# Editing a minibinder against a thioredoxin from Microbacter margulisiae

The target is a thiol-disulfide isomerase/thioredoxin from Microbacter margulisiae. Its site combines a helix, a strand and nearby loops.

Target sequence: MSLKIRYALFIVLSLLWMGSISLHAEQAKMPPFRITQTNGHVFNAKDLPGGKPTILIYFSPDCGECLEFMDSFFPKIHHFDTANIVMINAMSMQEMIAFADRYNVKQYSNVVVGTEAPRLTIWNYLQISALPYLALYDKDGNEVCSYQQSIPLDDVITLLKRLK

Starting binder, 73 residues: QRYDRLFQYLEQILEKYKGNPDAYEKLLEIYERFREASESPDGDDEEELEELEEEFFELLYELEYEEEESKRR

The binder initially meets the site through its opening loop and helices 1 and 3. Residues belong to the binder unless marked as the target's. All structures and binding effects here are a prediction model's presumably sensible guesses, not measurements.

## Trial 1

Problem: What does p.Glu53Met do in helix 3?

Solution: Predicted affinity rises, and the edit is kept. Methionine gives up the salt bridge to target Lys29, still rests against target Lys29 and Pro32, and reaches target Tyr125. Glu46 takes over the bridge, so the binder plausibly gains nonpolar contact at little cost.

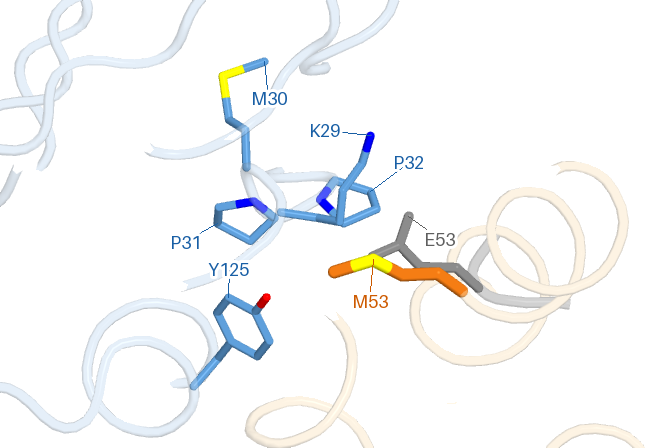
Edit p.Glu53Met, with the old side chain gray, the new one orange, and target residues including Lys29, Pro32 and Tyr125 blue. Each close-up shows one of several predicted models, with close polar atoms joined by dashes; the text counts only contacts that most of the models share.

## Trial 2

Problem: How does p.Glu64Tyr + p.Tyr65Asp fare in helix 3?

Solution: It ranks better, and both edits carry forward. Tyr64 stays against target Arg119 but loses glutamate's salt bridge there and its hydrogen bond to target Thr121. Asp65, replacing a tyrosine without lasting contacts, pairs with target Arg34 in place of Glu58. Either edit could explain the gain.

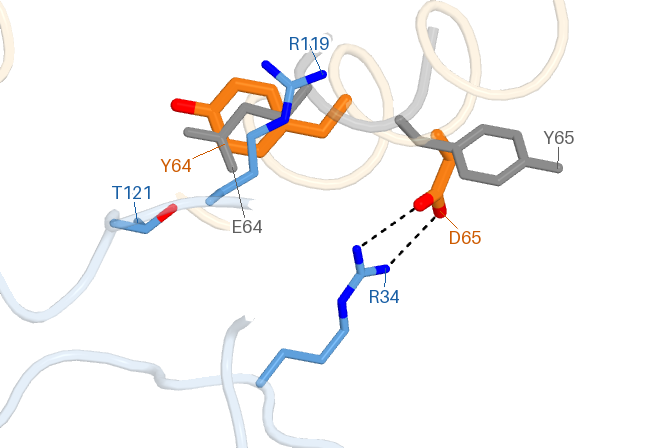
Edits p.Glu64Tyr + p.Tyr65Asp with target Arg34, Arg119 and Thr121.

## Trial 3

Problem: What follows from p.Tyr3Arg in the opening loop?

Solution: Predicted affinity falls sharply. Tyrosine lies against target Lys29, whereas arginine meets target Glu26, perhaps drawn by its opposite charge. The binder shifts, and Arg5 loses its salt bridge to target Glu143, which Arg2 takes up.

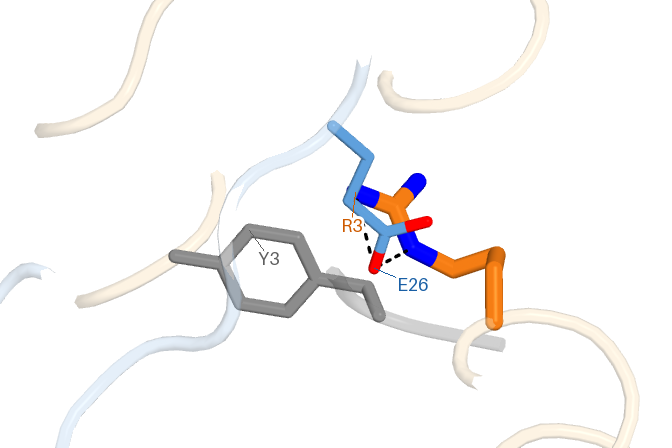
Edit p.Tyr3Arg near target Glu26, with the old binder overlaid on the new pose.

## Trial 4

Problem: How does the neighboring p.Arg2Glu compare?

Solution: It ranks far worse. Arg2 touches target Lys29 and Asn142, but the variant cannot be placed reliably, leaving the cost of this charge reversal unexplained.

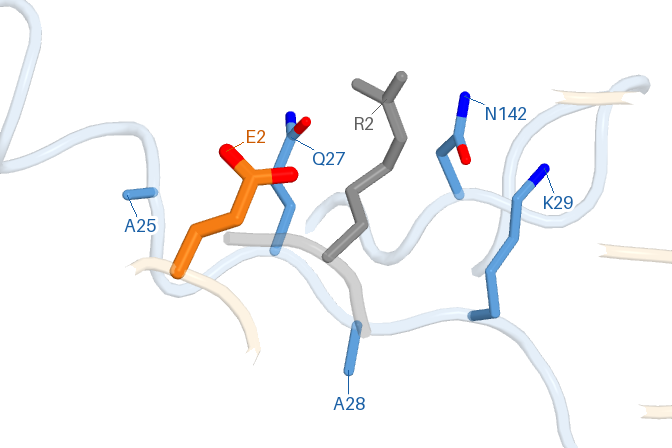
Edit p.Arg2Glu overlaid on the earlier pose, near target Lys29 and Asn142.

## Trial 5

Problem: What happens with p.Arg5Leu + p.Lys16Asp in helix 1?

Solution: The pair is computed to be strongly unfavorable. Arg5 lies along target Ala28, Tyr125 and Leu126 and pairs with target Glu143; leucine instead meets target Gln127 in a shifted pose. Asp16 removes a positive charge near target Arg119 but finds no stable partner. Losing arginine is a plausible cause, though not isolated.

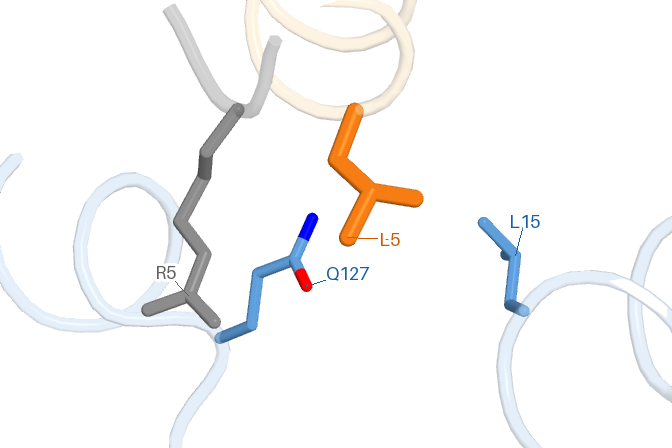
Edit p.Arg5Leu near target Leu15 and Gln127, with the old binder overlaid on the new pose.

## Trial 6

Problem: What about p.Arg5Lys, which keeps the charge?

Solution: Predicted affinity decreases greatly, and no dependable pose emerges. Charge alone seems insufficient: arginine's longer reach and flat guanidinium group may let it engage target Glu143 and Tyr125 together.

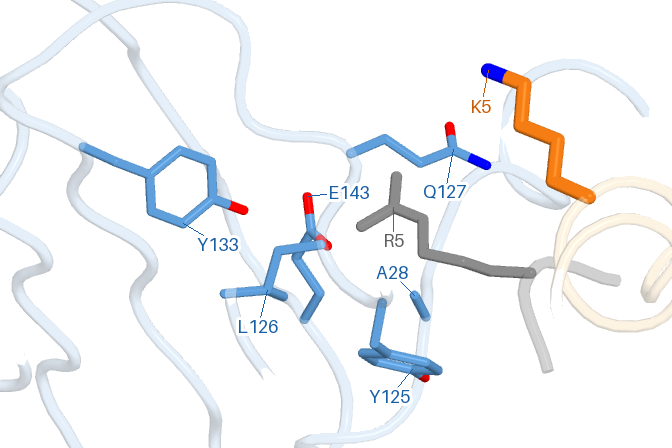
Edit p.Arg5Lys overlaid on the earlier pose, near target Tyr125 and Glu143.

## Trial 7

Problem: Where does p.Phe57Tyr + p.Glu67Ala, in helix 3, rank?

Solution: It ranks far worse, with its placement uncertain. Phe57 sits among target Pro31, Pro32, Thr121 and Tyr125, while Glu67 pairs with target Arg119. Burying a hydroxyl, removing the salt bridge, or both could be responsible.

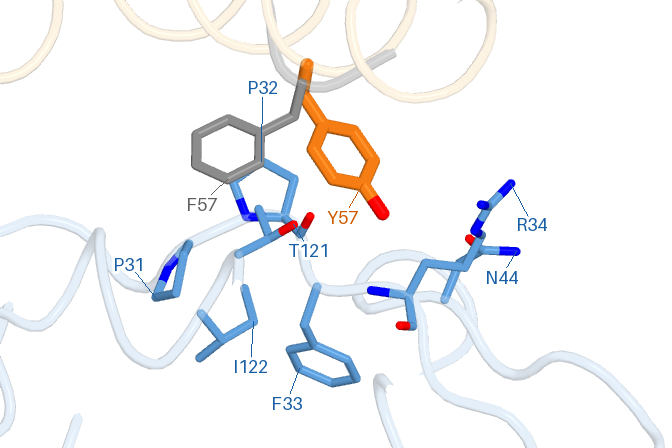
Edit p.Phe57Tyr overlaid on the earlier pose, near target Pro31, Pro32 and Thr121.

## Trial 8

Problem: What does p.Glu68Asp change in helix 3?

Solution: It is predicted to be very harmful, although the salt bridge to target Arg119 survives. Far away, Tyr3 leaves target Lys29, and Arg5 leaves target Tyr125 and Leu126. The shorter acid may tug on the interface, but local contacts do not explain the drop.

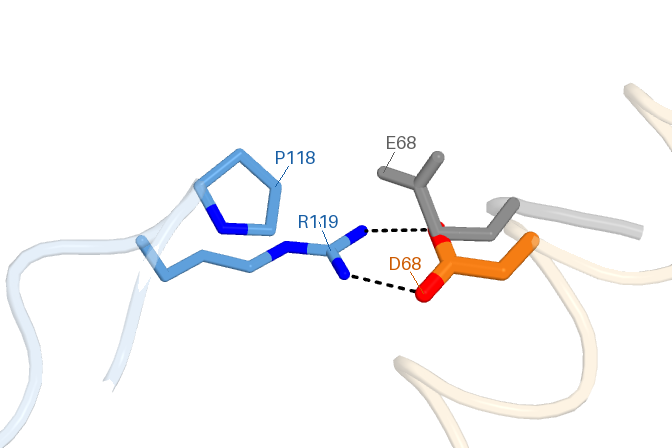
Edit p.Glu68Asp with target Pro118 and Arg119.

## Trial 9

Problem: How does p.Tyr9Leu fare in helix 1?

Solution: Predicted affinity falls steeply. Tyr9 covers target Thr121, Asn124 and Tyr125, whereas the leucine variant has no trustworthy pose. This patch of the target helix may need a broad aromatic ring.

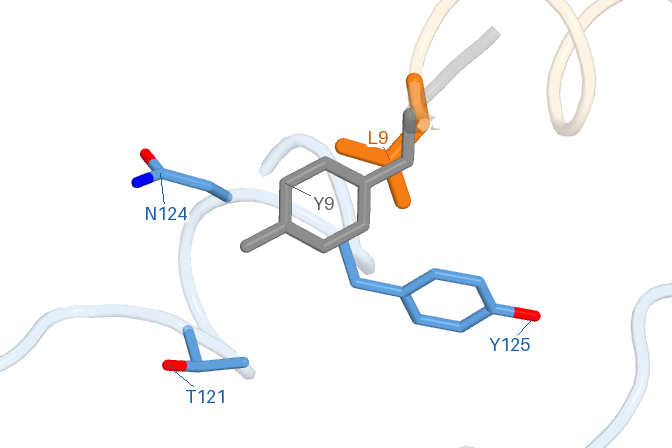
Edit p.Tyr9Leu overlaid on the earlier pose, near target Thr121, Asn124 and Tyr125.

## Trial 10

Problem: What is the effect of p.Tyr61Gln in helix 3?

Solution: It is computed to be highly unfavorable, and the pose becomes uncertain. Tyr61 hydrogen-bonds to the backbone of target Pro32 and Arg34 while resting on target Phe33, Arg34 and Thr121. Glutamine can form hydrogen bonds too, but probably lacks the necessary reach and surface.

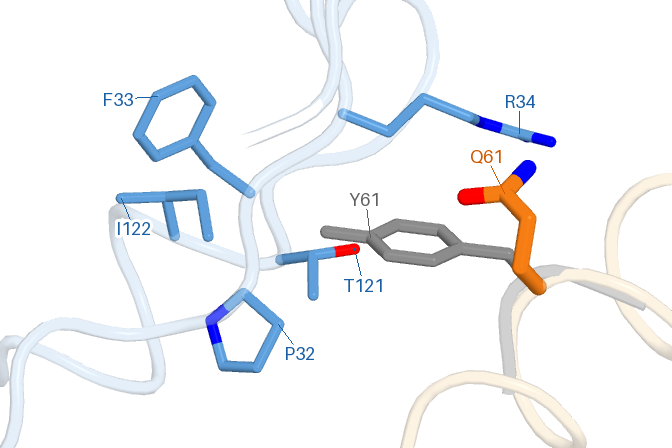
Edit p.Tyr61Gln overlaid on the earlier pose, near target Pro32, Phe33 and Arg34.

## Trial 11

Problem: What comes of p.Gln8Glu + p.Glu68Phe, in helices 1 and 3?

Solution: Predicted affinity decreases. Position 8 loses its hydrogen bond to target Gln127, and position 68 its salt bridge to target Arg119; both replacements only graze the target. Arg5 also loses its bridge to target Glu143, despite gaining hydrogen bonds to the target backbone. Neither edit's share is clear.

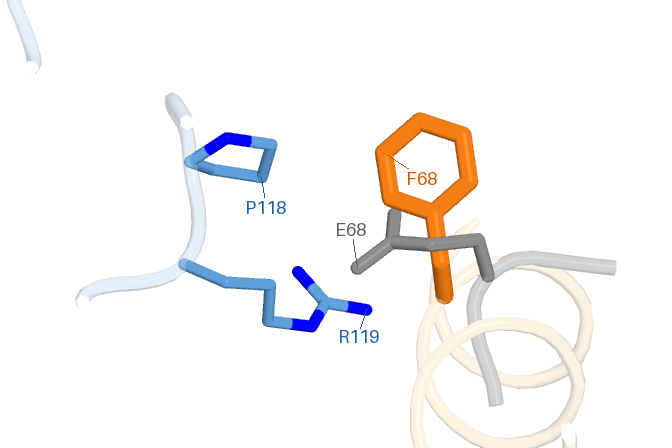
Edit p.Glu68Phe with target Pro118 and Arg119.

## Trial 12

Problem: How does p.Arg5Thr + p.Glu68His compare?

Solution: The variant ranks far worse and has no convincing placement. The edits remove the charged partners of target Glu143 and Arg119, which may loosen both ends of the interface.

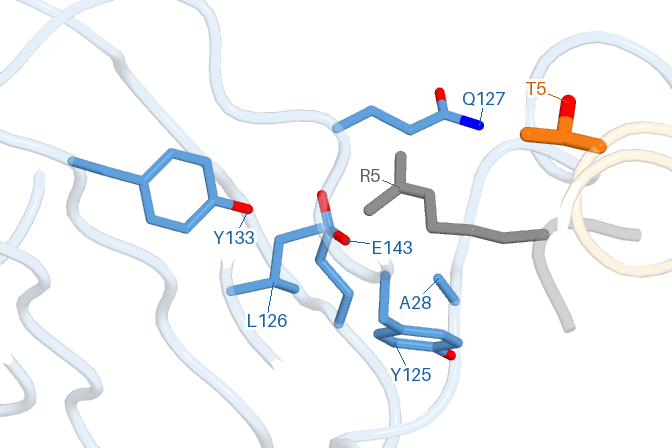
Edit p.Arg5Thr overlaid on the earlier pose, near target Tyr125 and Glu143.

## Trial 13

Problem: What does p.Arg5Val do?

Solution: It is predicted to be very harmful, leaving the pose in doubt. Short, branched valine cannot reproduce arginine's salt bridge to target Glu143, and probably covers less of target Tyr125 and Leu126.

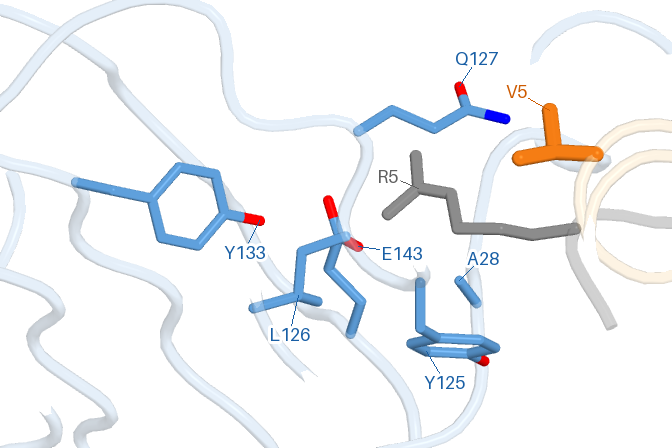
Edit p.Arg5Val overlaid on the earlier pose, near target Tyr125, Leu126 and Glu143.

## Trial 14

Problem: What follows from p.Lys16Gly in helix 1?

Solution: Predicted affinity falls a long way, despite the removal of a like charge near target Arg119. Glycine makes no lasting contact, and Tyr3 and Arg5 lose packing. Like aspartate, tried here earlier, glycine favors helices less than lysine does, so helix 1 may be less stable.

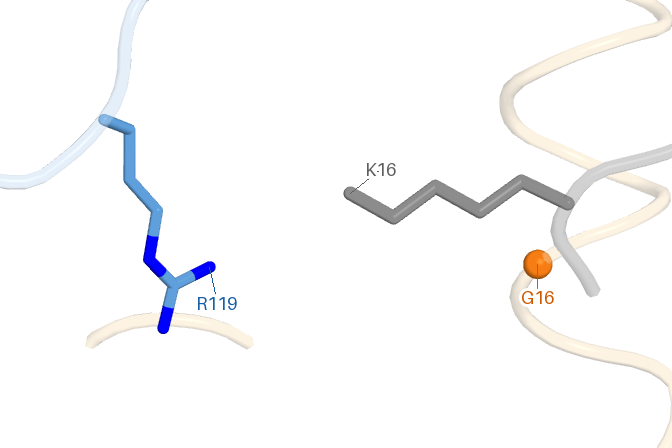
Edit p.Lys16Gly with target Arg119.

## Trial 15

Problem: How does p.Arg2Asn + p.Glu68Lys fare?

Solution: It is computed to be strongly unfavorable, with no reliable pose. Lys68 puts a positive charge where glutamate pairs with target Arg119, suggesting repulsion. Replacing Arg2, which touches target Lys29 and Asn142, may also contribute.

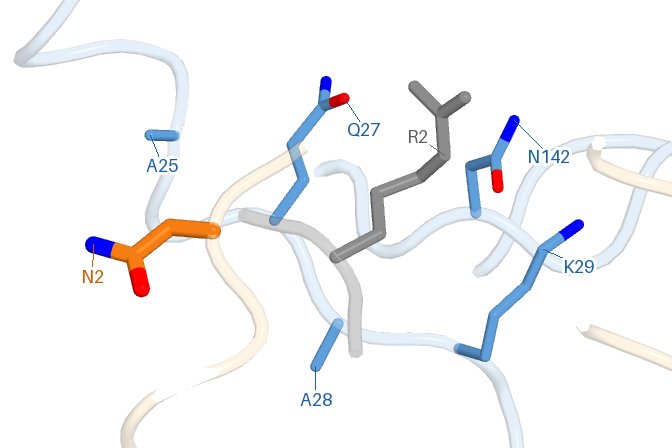
Edit p.Arg2Asn overlaid on the earlier pose, near target Lys29 and Asn142.

## Trial 16

Problem: What happens with p.Tyr61Arg + p.Asp65Ser in helix 3?

Solution: Predicted affinity decreases sharply, and the binder's position is unresolved. Tyr61 and Asp65 both hold target Arg34. Exchanging the ring for a positive charge while removing the acid probably makes this surface inhospitable to it.

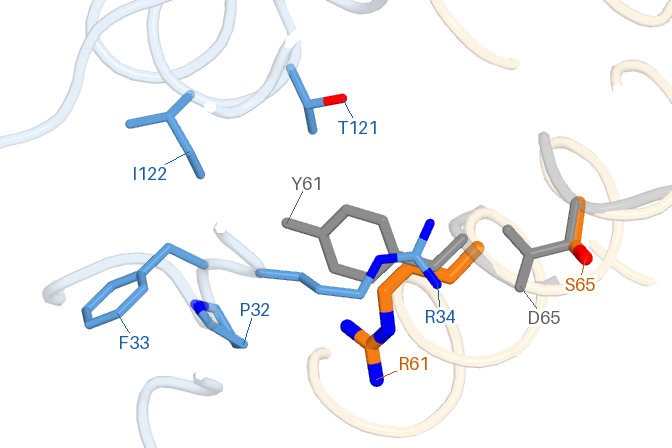
Edits p.Tyr61Arg + p.Asp65Ser overlaid on the earlier pose, near target Pro32, Phe33 and Arg34.

## Trial 17

Problem: What comes of p.Leu6Gln + p.Tyr9Phe in helix 1?

Solution: The pair is predicted to be helpful and joins the best design so far. Gln6 settles against target Tyr125, which leucine only brushes. Phe9 keeps a ring on target Thr121 and Tyr125 but leaves target Asn124. Elsewhere, Tyr64 gains a hydrogen bond to target Thr121, while Tyr3 and Met53 leave target Lys29. Fuller coverage of target Tyr125 may explain the gain, though neither edit is tested alone.

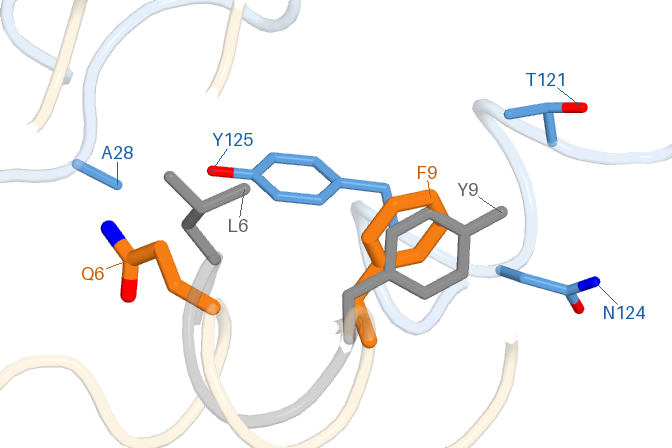
Edits p.Leu6Gln + p.Tyr9Phe with target Thr121, Asn124 and Tyr125.

## Trial 18

Problem: What does p.Arg2Glu + p.Tyr3Gln do in the opening loop?

Solution: It ranks about level with the best design so far and is not kept. The old residues only skim target Glu26. Glu2 now contacts target Glu26 and Ala28, and Gln3 hydrogen-bonds to that same glutamate, without evident benefit. The contrast with trial 4 may reflect the accompanying Gln3 or the changed helix 1.

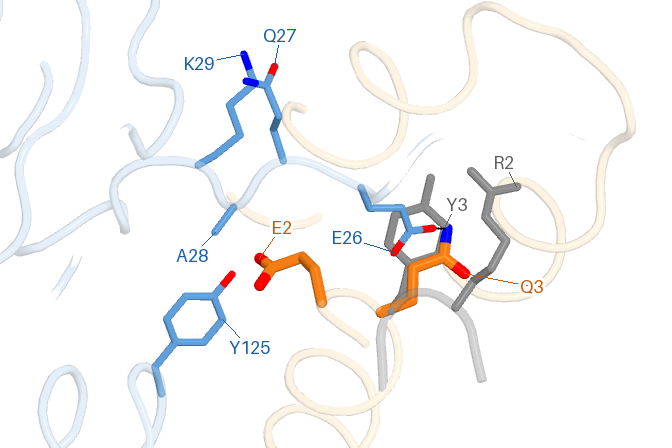
Edits p.Arg2Glu + p.Tyr3Gln near target Glu26 and Ala28, with the old binder overlaid on the new pose.

## Trial 19

Problem: How does p.Tyr3Gln + p.Glu50Asn, in the loop and helix 3, compare?

Solution: It is predicted to be harmless but brings no clear gain and is not adopted. Position 3 still just grazes target Glu26. Asn50 stays against target Lys29 without the salt bridge, a loss perhaps offset by a new hydrogen bond from Gln6 to target Tyr125.

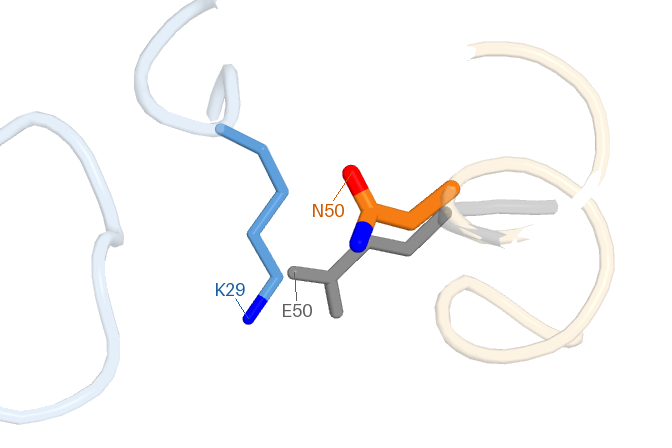
Edit p.Glu50Asn with target Lys29.

## What this target wants

The overall best design comes from trial 17 and ranks far better than the start. It carries p.Leu6Gln + p.Tyr9Phe + p.Glu53Met + p.Glu64Tyr + p.Tyr65Asp.

Final sequence: QRYDRQFQFLEQILEKYKGNPDAYEKLLEIYERFREASESPDGDDEEELEELMEEFFELLYELYDEEEESKRR

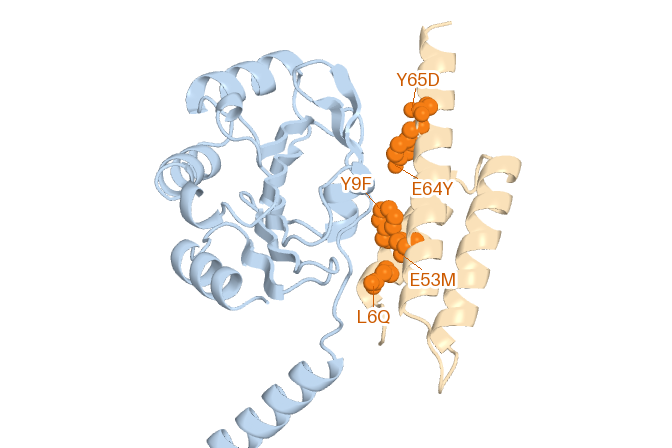
The final complex, with the target pale blue, the binder pale orange and side chains changed from the start as orange spheres.

The predictions favor a nonpolar center over target Pro32, Thr121 and Tyr125, built from an aromatic ring at position 9, methionine at 53 and phenylalanine at 57. Beside it, they favor tyrosine at 61, which combines packing with hydrogen bonds to the target backbone.

Around that center, they favor specific polar partners: Arg5 for target Glu143, Asp65 for target Arg34, and glutamates at 67 and 68 for target Arg119. Gln6, Gln8 and Tyr64 complete the rim. Support for positions 6, 8, 57, 64, 65 and 67 comes only from paired edits.

The predictions disfavor replacing Arg5, even with lysine, shortening Glu68, removing the rings at 9 or 61, and placing arginine at 3 or glycine at 16. Tolerance in the opening loop appears to depend on context, and extra contacts there need not raise predicted affinity.